The starting design is a nanobody that finds no reliable resting place on its target, the zinc-finger domain-containing IS204/IS1001/IS1096/IS1165 transposase protein from Sphingobacterium. Nothing here comes from binding experiments; every structure and outcome is computed.

Target sequence: MNASKLVFSDDGDNFRIISVDNQQDVLVVYVQSTTQSAVCSNCCITSKRIHSYYTRKIADLPVFGKTSRIILRSRKFYCHQDECPFKIFTERLESHFRPYKRRTERLESKIRQLGLLAGGRPAQRICTILSIPTSDTTILRLIEKSDFSPAKGVEKFK

Starting nanobody: QVQLVESGGGLAKPGGSLRLSCVATGTTLRIMVMGWYRQAPGKDRELVAEIYRIGETEYADSVKGRFTISRDDAKNAVYLQMSDLKSEDTAVYYCNIPQIKVIGDDVRDYNYWGQGTRVTVSS

Residues are numbered sequentially along each chain, not by an antibody scheme. Every change is made in the binder, on the current lead, meaning the best design so far.

## Step 1: D105N/D106G/D109Y

These changes remove three negative charges from CDR3, where the starting aspartates have no dependable contacts. Does the binder become less sticky toward the target?

Yes, it is predicted to be less sticky. It still lacks a trustworthy pose, so contacts cannot explain the decline. The starting design remains the current lead.

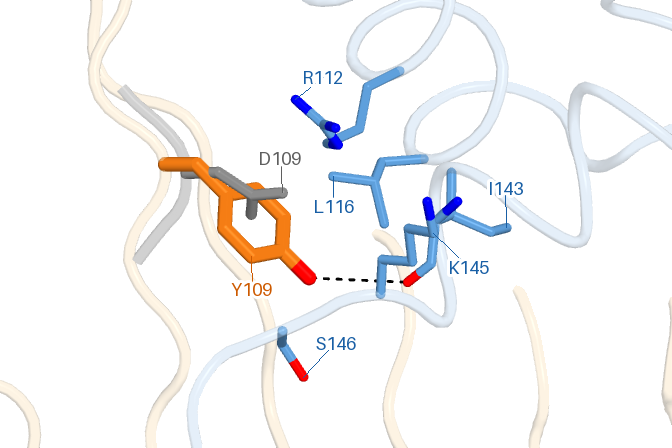
D109Y near target R112, L116 and I143, with the old binder laid onto the new pose, the old side chain gray, the new one orange and target residues blue. These views use one predicted model apiece and draw its polar contacts as dashes; the text goes by what most predictions agree on, which may be fewer bonds.

## Step 2: P98Q

P98 lies at the start of CDR3, with no known partner on the target. Is glutamine here a help, a hindrance or neither?

A large help, by prediction. The binder now settles into place, with Q98 hydrogen-bonding to target R73 and resting against it. Glutamine offers a polar group that proline lacks, and probably also frees the loop's backbone. This variant becomes the current lead.

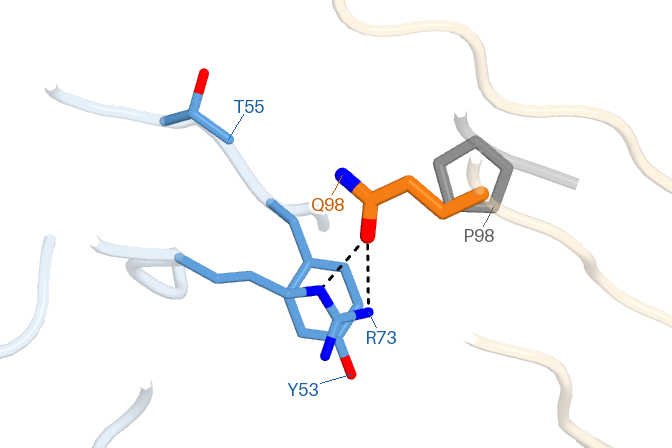
P98Q with target Y53, T55 and R73.

## Step 3: V33A

V33 in CDR1 lies against target I18 and R73. Is trimming it to alanine enhancing, neutral or detrimental for affinity?

Detrimental, in the model. A33 loses target I18 and only grazes R73, which suggests that valine's branches fill useful space between them. Valine stays.

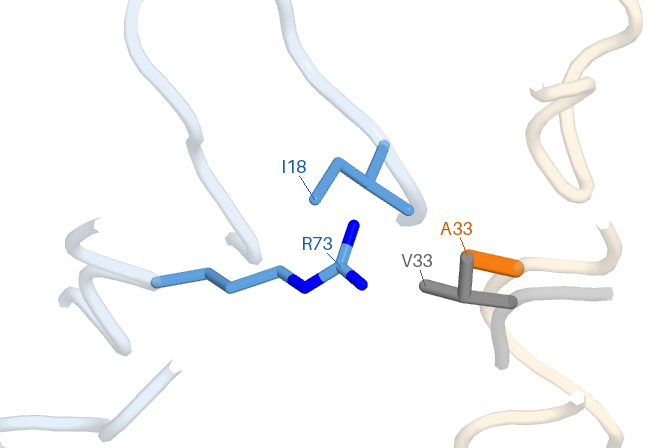
V33A with target I18 and R73.

## Step 4: I100V

I100 in CDR3 rests on the ring of target Y30. Would the smaller valine make binding worse or better?

Neither, as computed. V100 still reaches target Y30, although neighbouring contacts lapse, including binder V102's with target I71. A smaller hydrophobic side chain seems adequate, but with no gain the current lead keeps isoleucine.

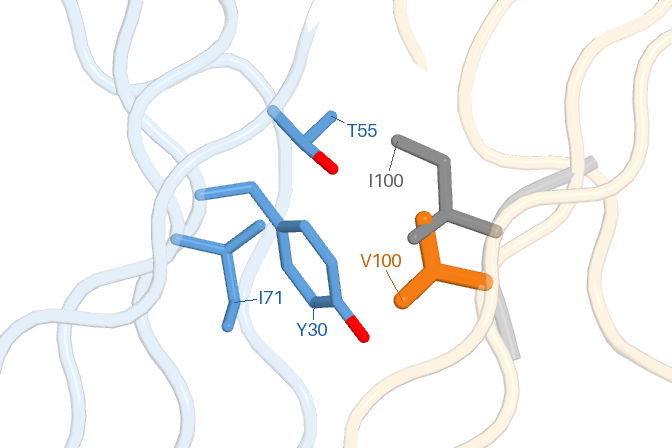
I100V with target Y30, T55 and I71.

## Step 5: R30G/V107L/D109N

R30 in CDR1 forms a salt bridge with target D21. In CDR3, V107 sits against target K57 and I71, while D109 brushes target Y53, Y54 and T55. Do these changes weaken or strengthen the association?

They are predicted to do neither. G30 has no lasting contact, L107 meets target T55 and I71, and N109 hydrogen-bonds to target T55. Binder D105 switches its salt bridge from target K57 to R69. Gains may offset losses, and none of the changes is kept.

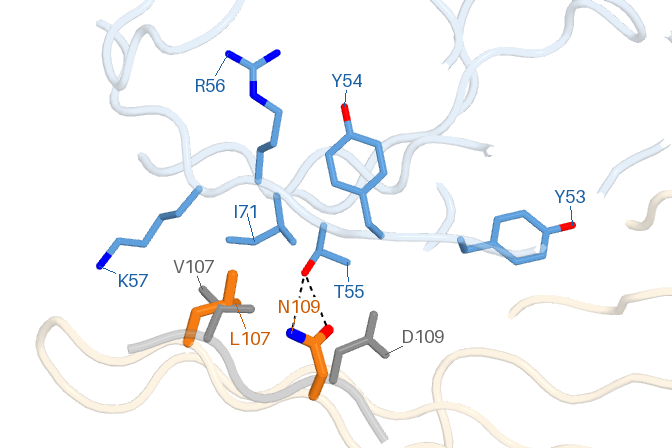
V107L/D109N with target Y53, T55, K57 and I71.

## Step 6: D109V

D109 in CDR3 is only loosely in touch with target Y53 to T55. With a hydrophobic valine there, should we expect the binder to improve?

No, expect no meaningful change. V109 nestles against target T55 and I71, but the pose moves. Binder M32 gains contacts with target S19 and V20, while binder R53 loses its backbone pairing with target I18. The trade appears even, and the current lead stands.

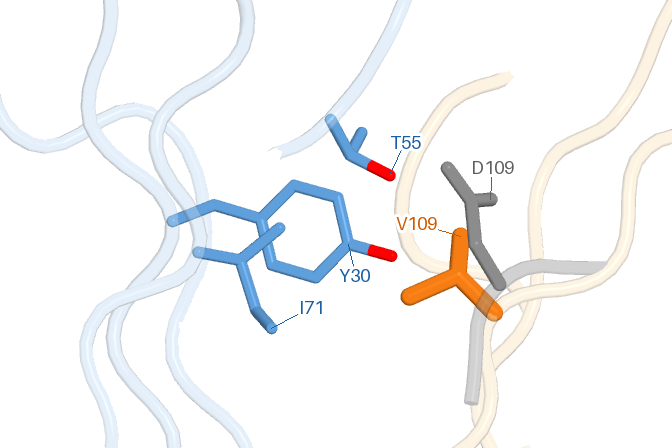
D109V with target Y30, T55 and I71, the old binder laid onto the new pose.

## Step 7: R53K/T57R/D109V

In CDR2, R53 pairs backbones with target I18 and leans on S19, while T57 skims target R16. D109 has its light contacts around target T55. Does this variant become less sticky?

No, it is modelled as about equally sticky. In a shifted pose, K53 makes a backbone hydrogen bond to target S19, R57 finds no regular partner, and V109 meets target I71. New contacts from binder M32 may compensate for those CDR2 loses. The changes are left behind.

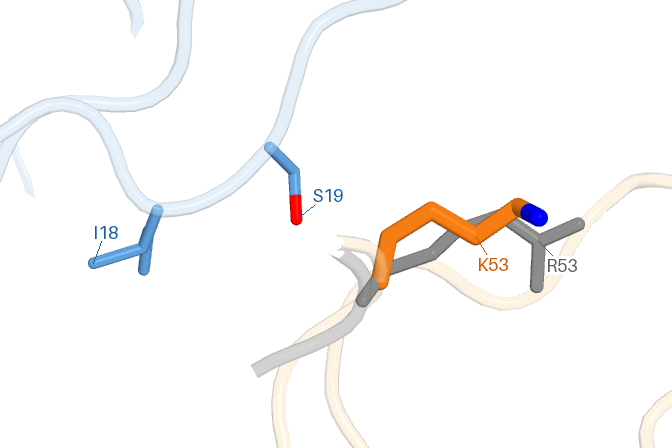
R53K with target I18 and S19.

## Step 8: E50F

E50 in CDR2 hydrogen-bonds to target Y53 and forms a salt bridge with target R73. Does phenylalanine help, hinder or do neither?

It hinders predicted binding. F50 lies against the same residues, but the binder shifts and loses its backbone pairing with target I18. A ring can cover these side chains, yet cannot balance arginine's charge or replace the hydrogen bond, which likely explains the cost. Glutamate stays.

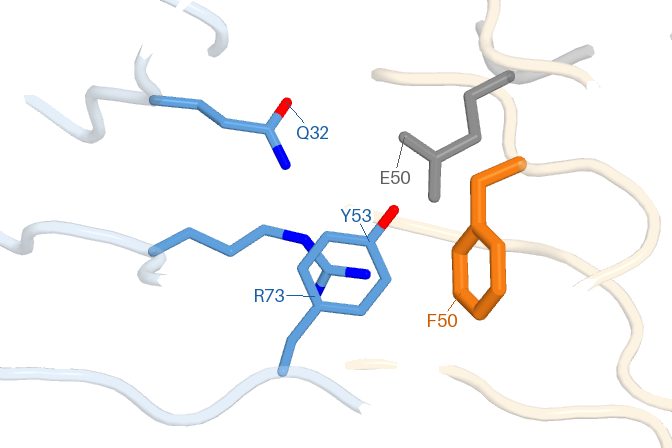
E50F with target Q32, Y53 and R73.

## Step 9: E56F

E56 in CDR2 makes glancing contact with target R16 and I17. How would you class phenylalanine here: enhancing, neutral or detrimental?

The prediction is detrimental. F56 settles against target R16, but the pose moves, separating binder R53 from target I18 and binder I54 from target I17. A negative charge may suit the neighbourhood of that arginine better than a bulky ring. The current lead is unchanged.

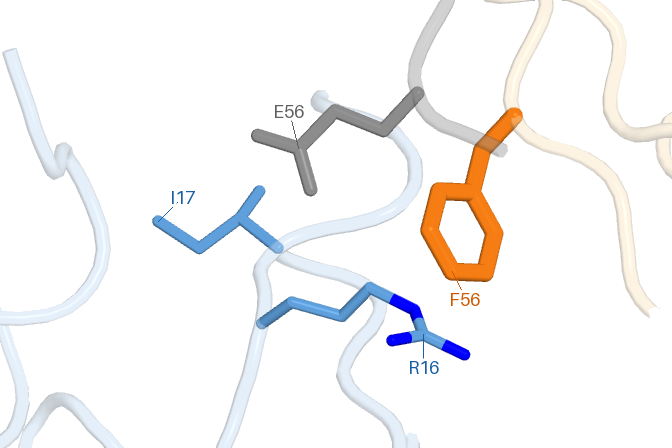
E56F with target R16 and I17.

## Step 10: I100E

I100 provides a hydrophobic CDR3 contact with target Y30. Hypothetically, would glutamate make the binder worse or better?

Far worse, in the model, and no dependable pose remains. Since valine was tolerated, the likely problem is placing a charge against a largely nonpolar patch, where it would shed water for little return. Isoleucine stays.

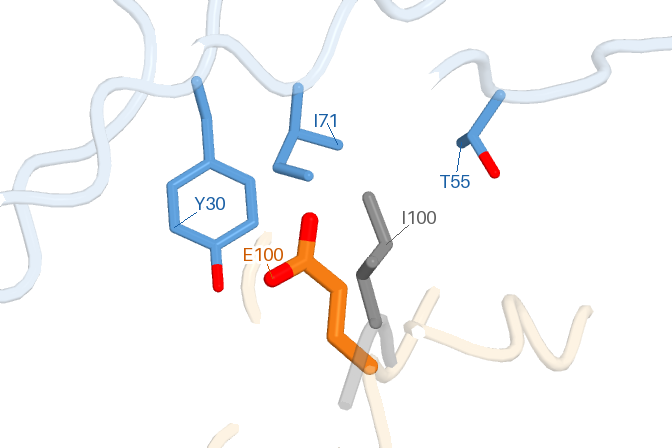
I100E with target Y30, T55 and I71, the variant laid onto the earlier design's pose.

## Step 11: E56V/D106N/D109E

All three original residues touch the target only lightly: E56 in CDR2 at target R16 and I17, and D106 and D109 in CDR3 at target K57 and Y53 to T55 respectively. Does replacing them weaken or strengthen the association?

It greatly weakens the predicted association, and the pose becomes uncertain. Losing negative charge near target R16 and K57 may contribute, but no single change can be blamed. The variant is dropped.

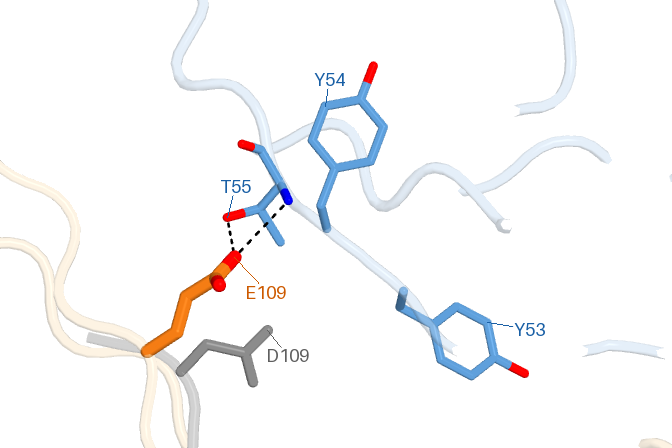
D109E with target Y53, Y54 and T55.

## Step 12: E56M

Here CDR2's E56, at the fringe of target R16 and I17, gives way to flexible, uncharged methionine. Should we expect an improvement?

No, expect a decline. M56 lies along target R16, but the binder shifts. CDR3 gains contacts while CDR2 loses its backbone pairing with target I18. The resemblance to E56F suggests that hydrophobic contact is a poor substitute for an acid here. The current lead holds.

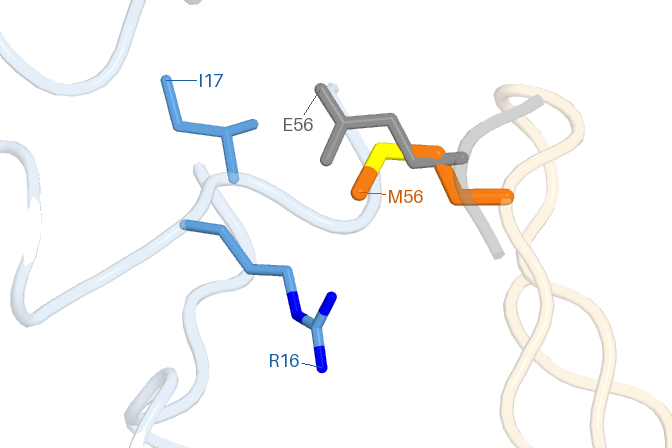
E56M with target R16 and I17.

## Step 13: E58V

E58 in CDR2 rests on target R16, forms a salt bridge with it, and hydrogen-bonds to target Q36. Is the binder less sticky with valine?

No, its computed stickiness is about the same, although V58 retains only a faint contact with target Q36. The contacts do not explain this tolerance; perhaps water competes with those polar bonds, leaving them little net value. The current lead keeps E58.

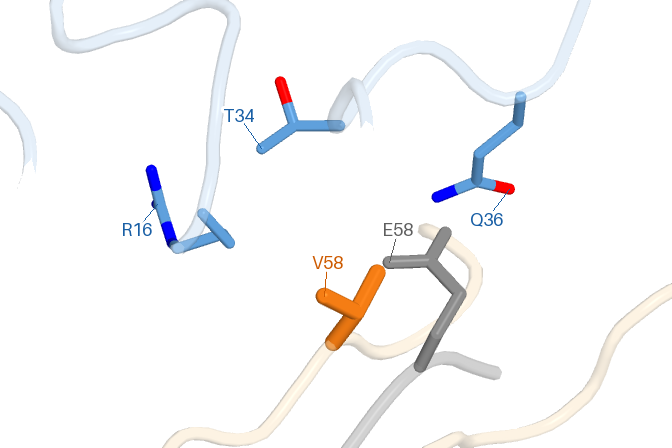
E58V with target R16, T34 and Q36.

## Step 14: M32L

M32 in CDR1 sits against target Y30. What is your verdict on leucine: help, hindrance or neither?

A help, according to the prediction. L32 touches both I18 and Y30 of the target. Binder I100 and V102 gain contacts with target I71 and V28 respectively, though binder Y37 loses its hydrogen bond to target Y53. Branched leucine probably fits this hydrophobic strand surface more snugly than methionine. This becomes the current lead.

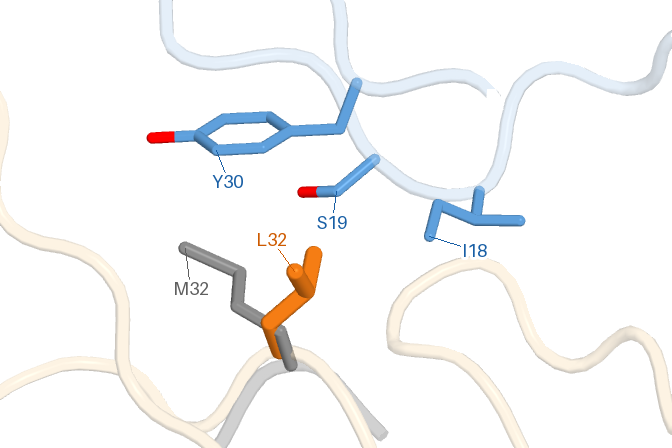
M32L with target I18, S19 and Y30.

## Step 15: R30S/V33A/V107I

In CDR1, R30 bonds to the backbone of target V20 and the charge of target D21, while V33 leans on target R73. V107 in CDR3 meets target K57. Is the combination enhancing, neutral or detrimental?

Detrimental to modelled affinity. I107 adds contact with target I71, but S30 holds nothing steadily and A33 scarcely reaches target R73. V33A was unfavourable alone and may account for part of the loss, while the other effects cannot be separated. Nothing is carried forward.

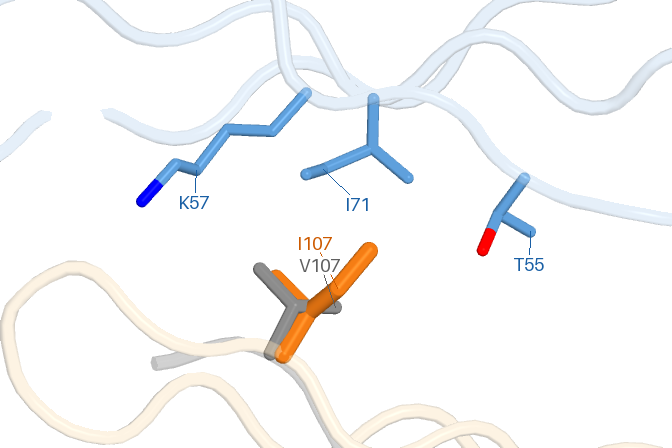
V107I with target T55, K57 and I71.

## Step 16: E56D/K101L/N111F

In the current lead, CDR2's E56 forms a salt bridge with target R16, whereas K101 and N111 in CDR3 have no persistent contacts. Would these changes make binding worse or better?

Better, as predicted. F111 comes to rest on target Y53, and binder Y37 regains its hydrogen bond to that tyrosine. D56 stays acidic but only brushes target R16 and I17, and L101 has no stable partner. The aromatic contact is a plausible contributor, though no variant isolates it. All three changes enter the current lead.

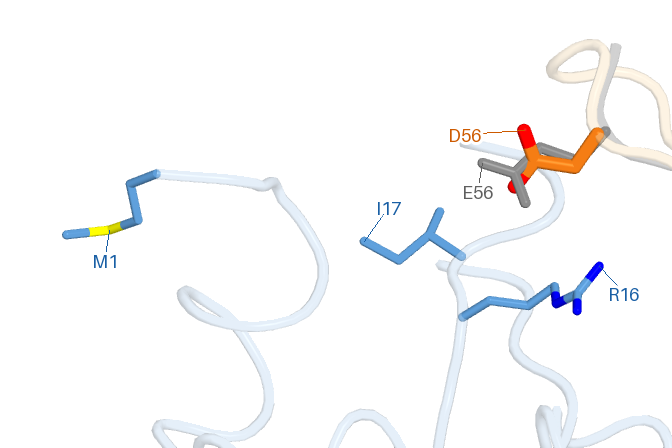
E56D with target M1, R16 and I17.

## Step 17: Q98P

Q98 in CDR3 hydrogen-bonds to target R73. Does restoring the original proline weaken or strengthen the association?

It sharply weakens the computed association, and the binder no longer has a reliable pose. Even with the later changes present, the design seems to depend on glutamine's hydrogen bond, its backbone freedom, or both. Q98 stays.

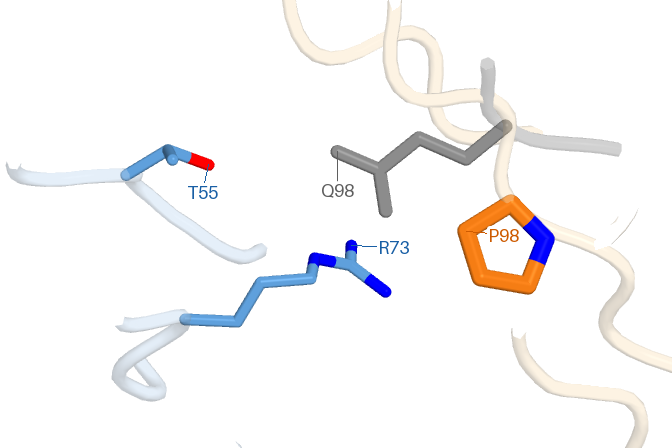
Q98P with target T55 and R73.

## The resulting design

The best design carries M32L/E56D/P98Q/K101L/N111F. It is predicted to bind far better than the start, with a confidently modelled interface.

Its sequence: QVQLVESGGGLAKPGGSLRLSCVATGTTLRILVMGWYRQAPGKDRELVAEIYRIGDTEYADSVKGRFTISRDDAKNAVYLQMSDLKSEDTAVYYCNIQQILVIGDDVRDYFYWGQGTRVTVSS

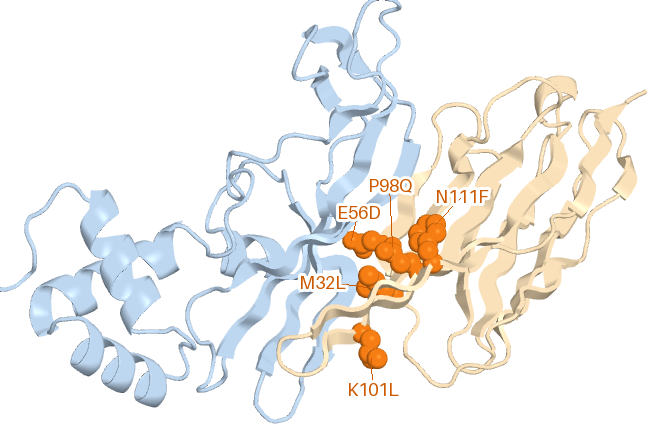
The final complex, with the target pale blue, the binder pale orange and side chains that differ from the start as orange spheres.

## What this target wants

The predictions favour a binder that covers the target's strands with hydrophobic side chains while giving R73 polar partners. Binder Q98 has the strongest support, with E50 supplying a salt bridge to that arginine and V33 lying against it.

The hydrophobic surface formed by target I18, V28, Y30 and I71 suits branched side chains at binder L32, I100 and V102, with valine also tolerated at 100. Binder R53 and I54 pair backbones with target I18, and F111 adds an aromatic contact with target Y53, though their individual worth is untested.

An acid is favoured at binder position 56, near target R16. Positions 58 and 109 are more forgiving, each accepting valine. The predictions argue against proline at 98, glutamate at 100, alanine at 33, phenylalanine at 50 and large hydrophobic residues at 56.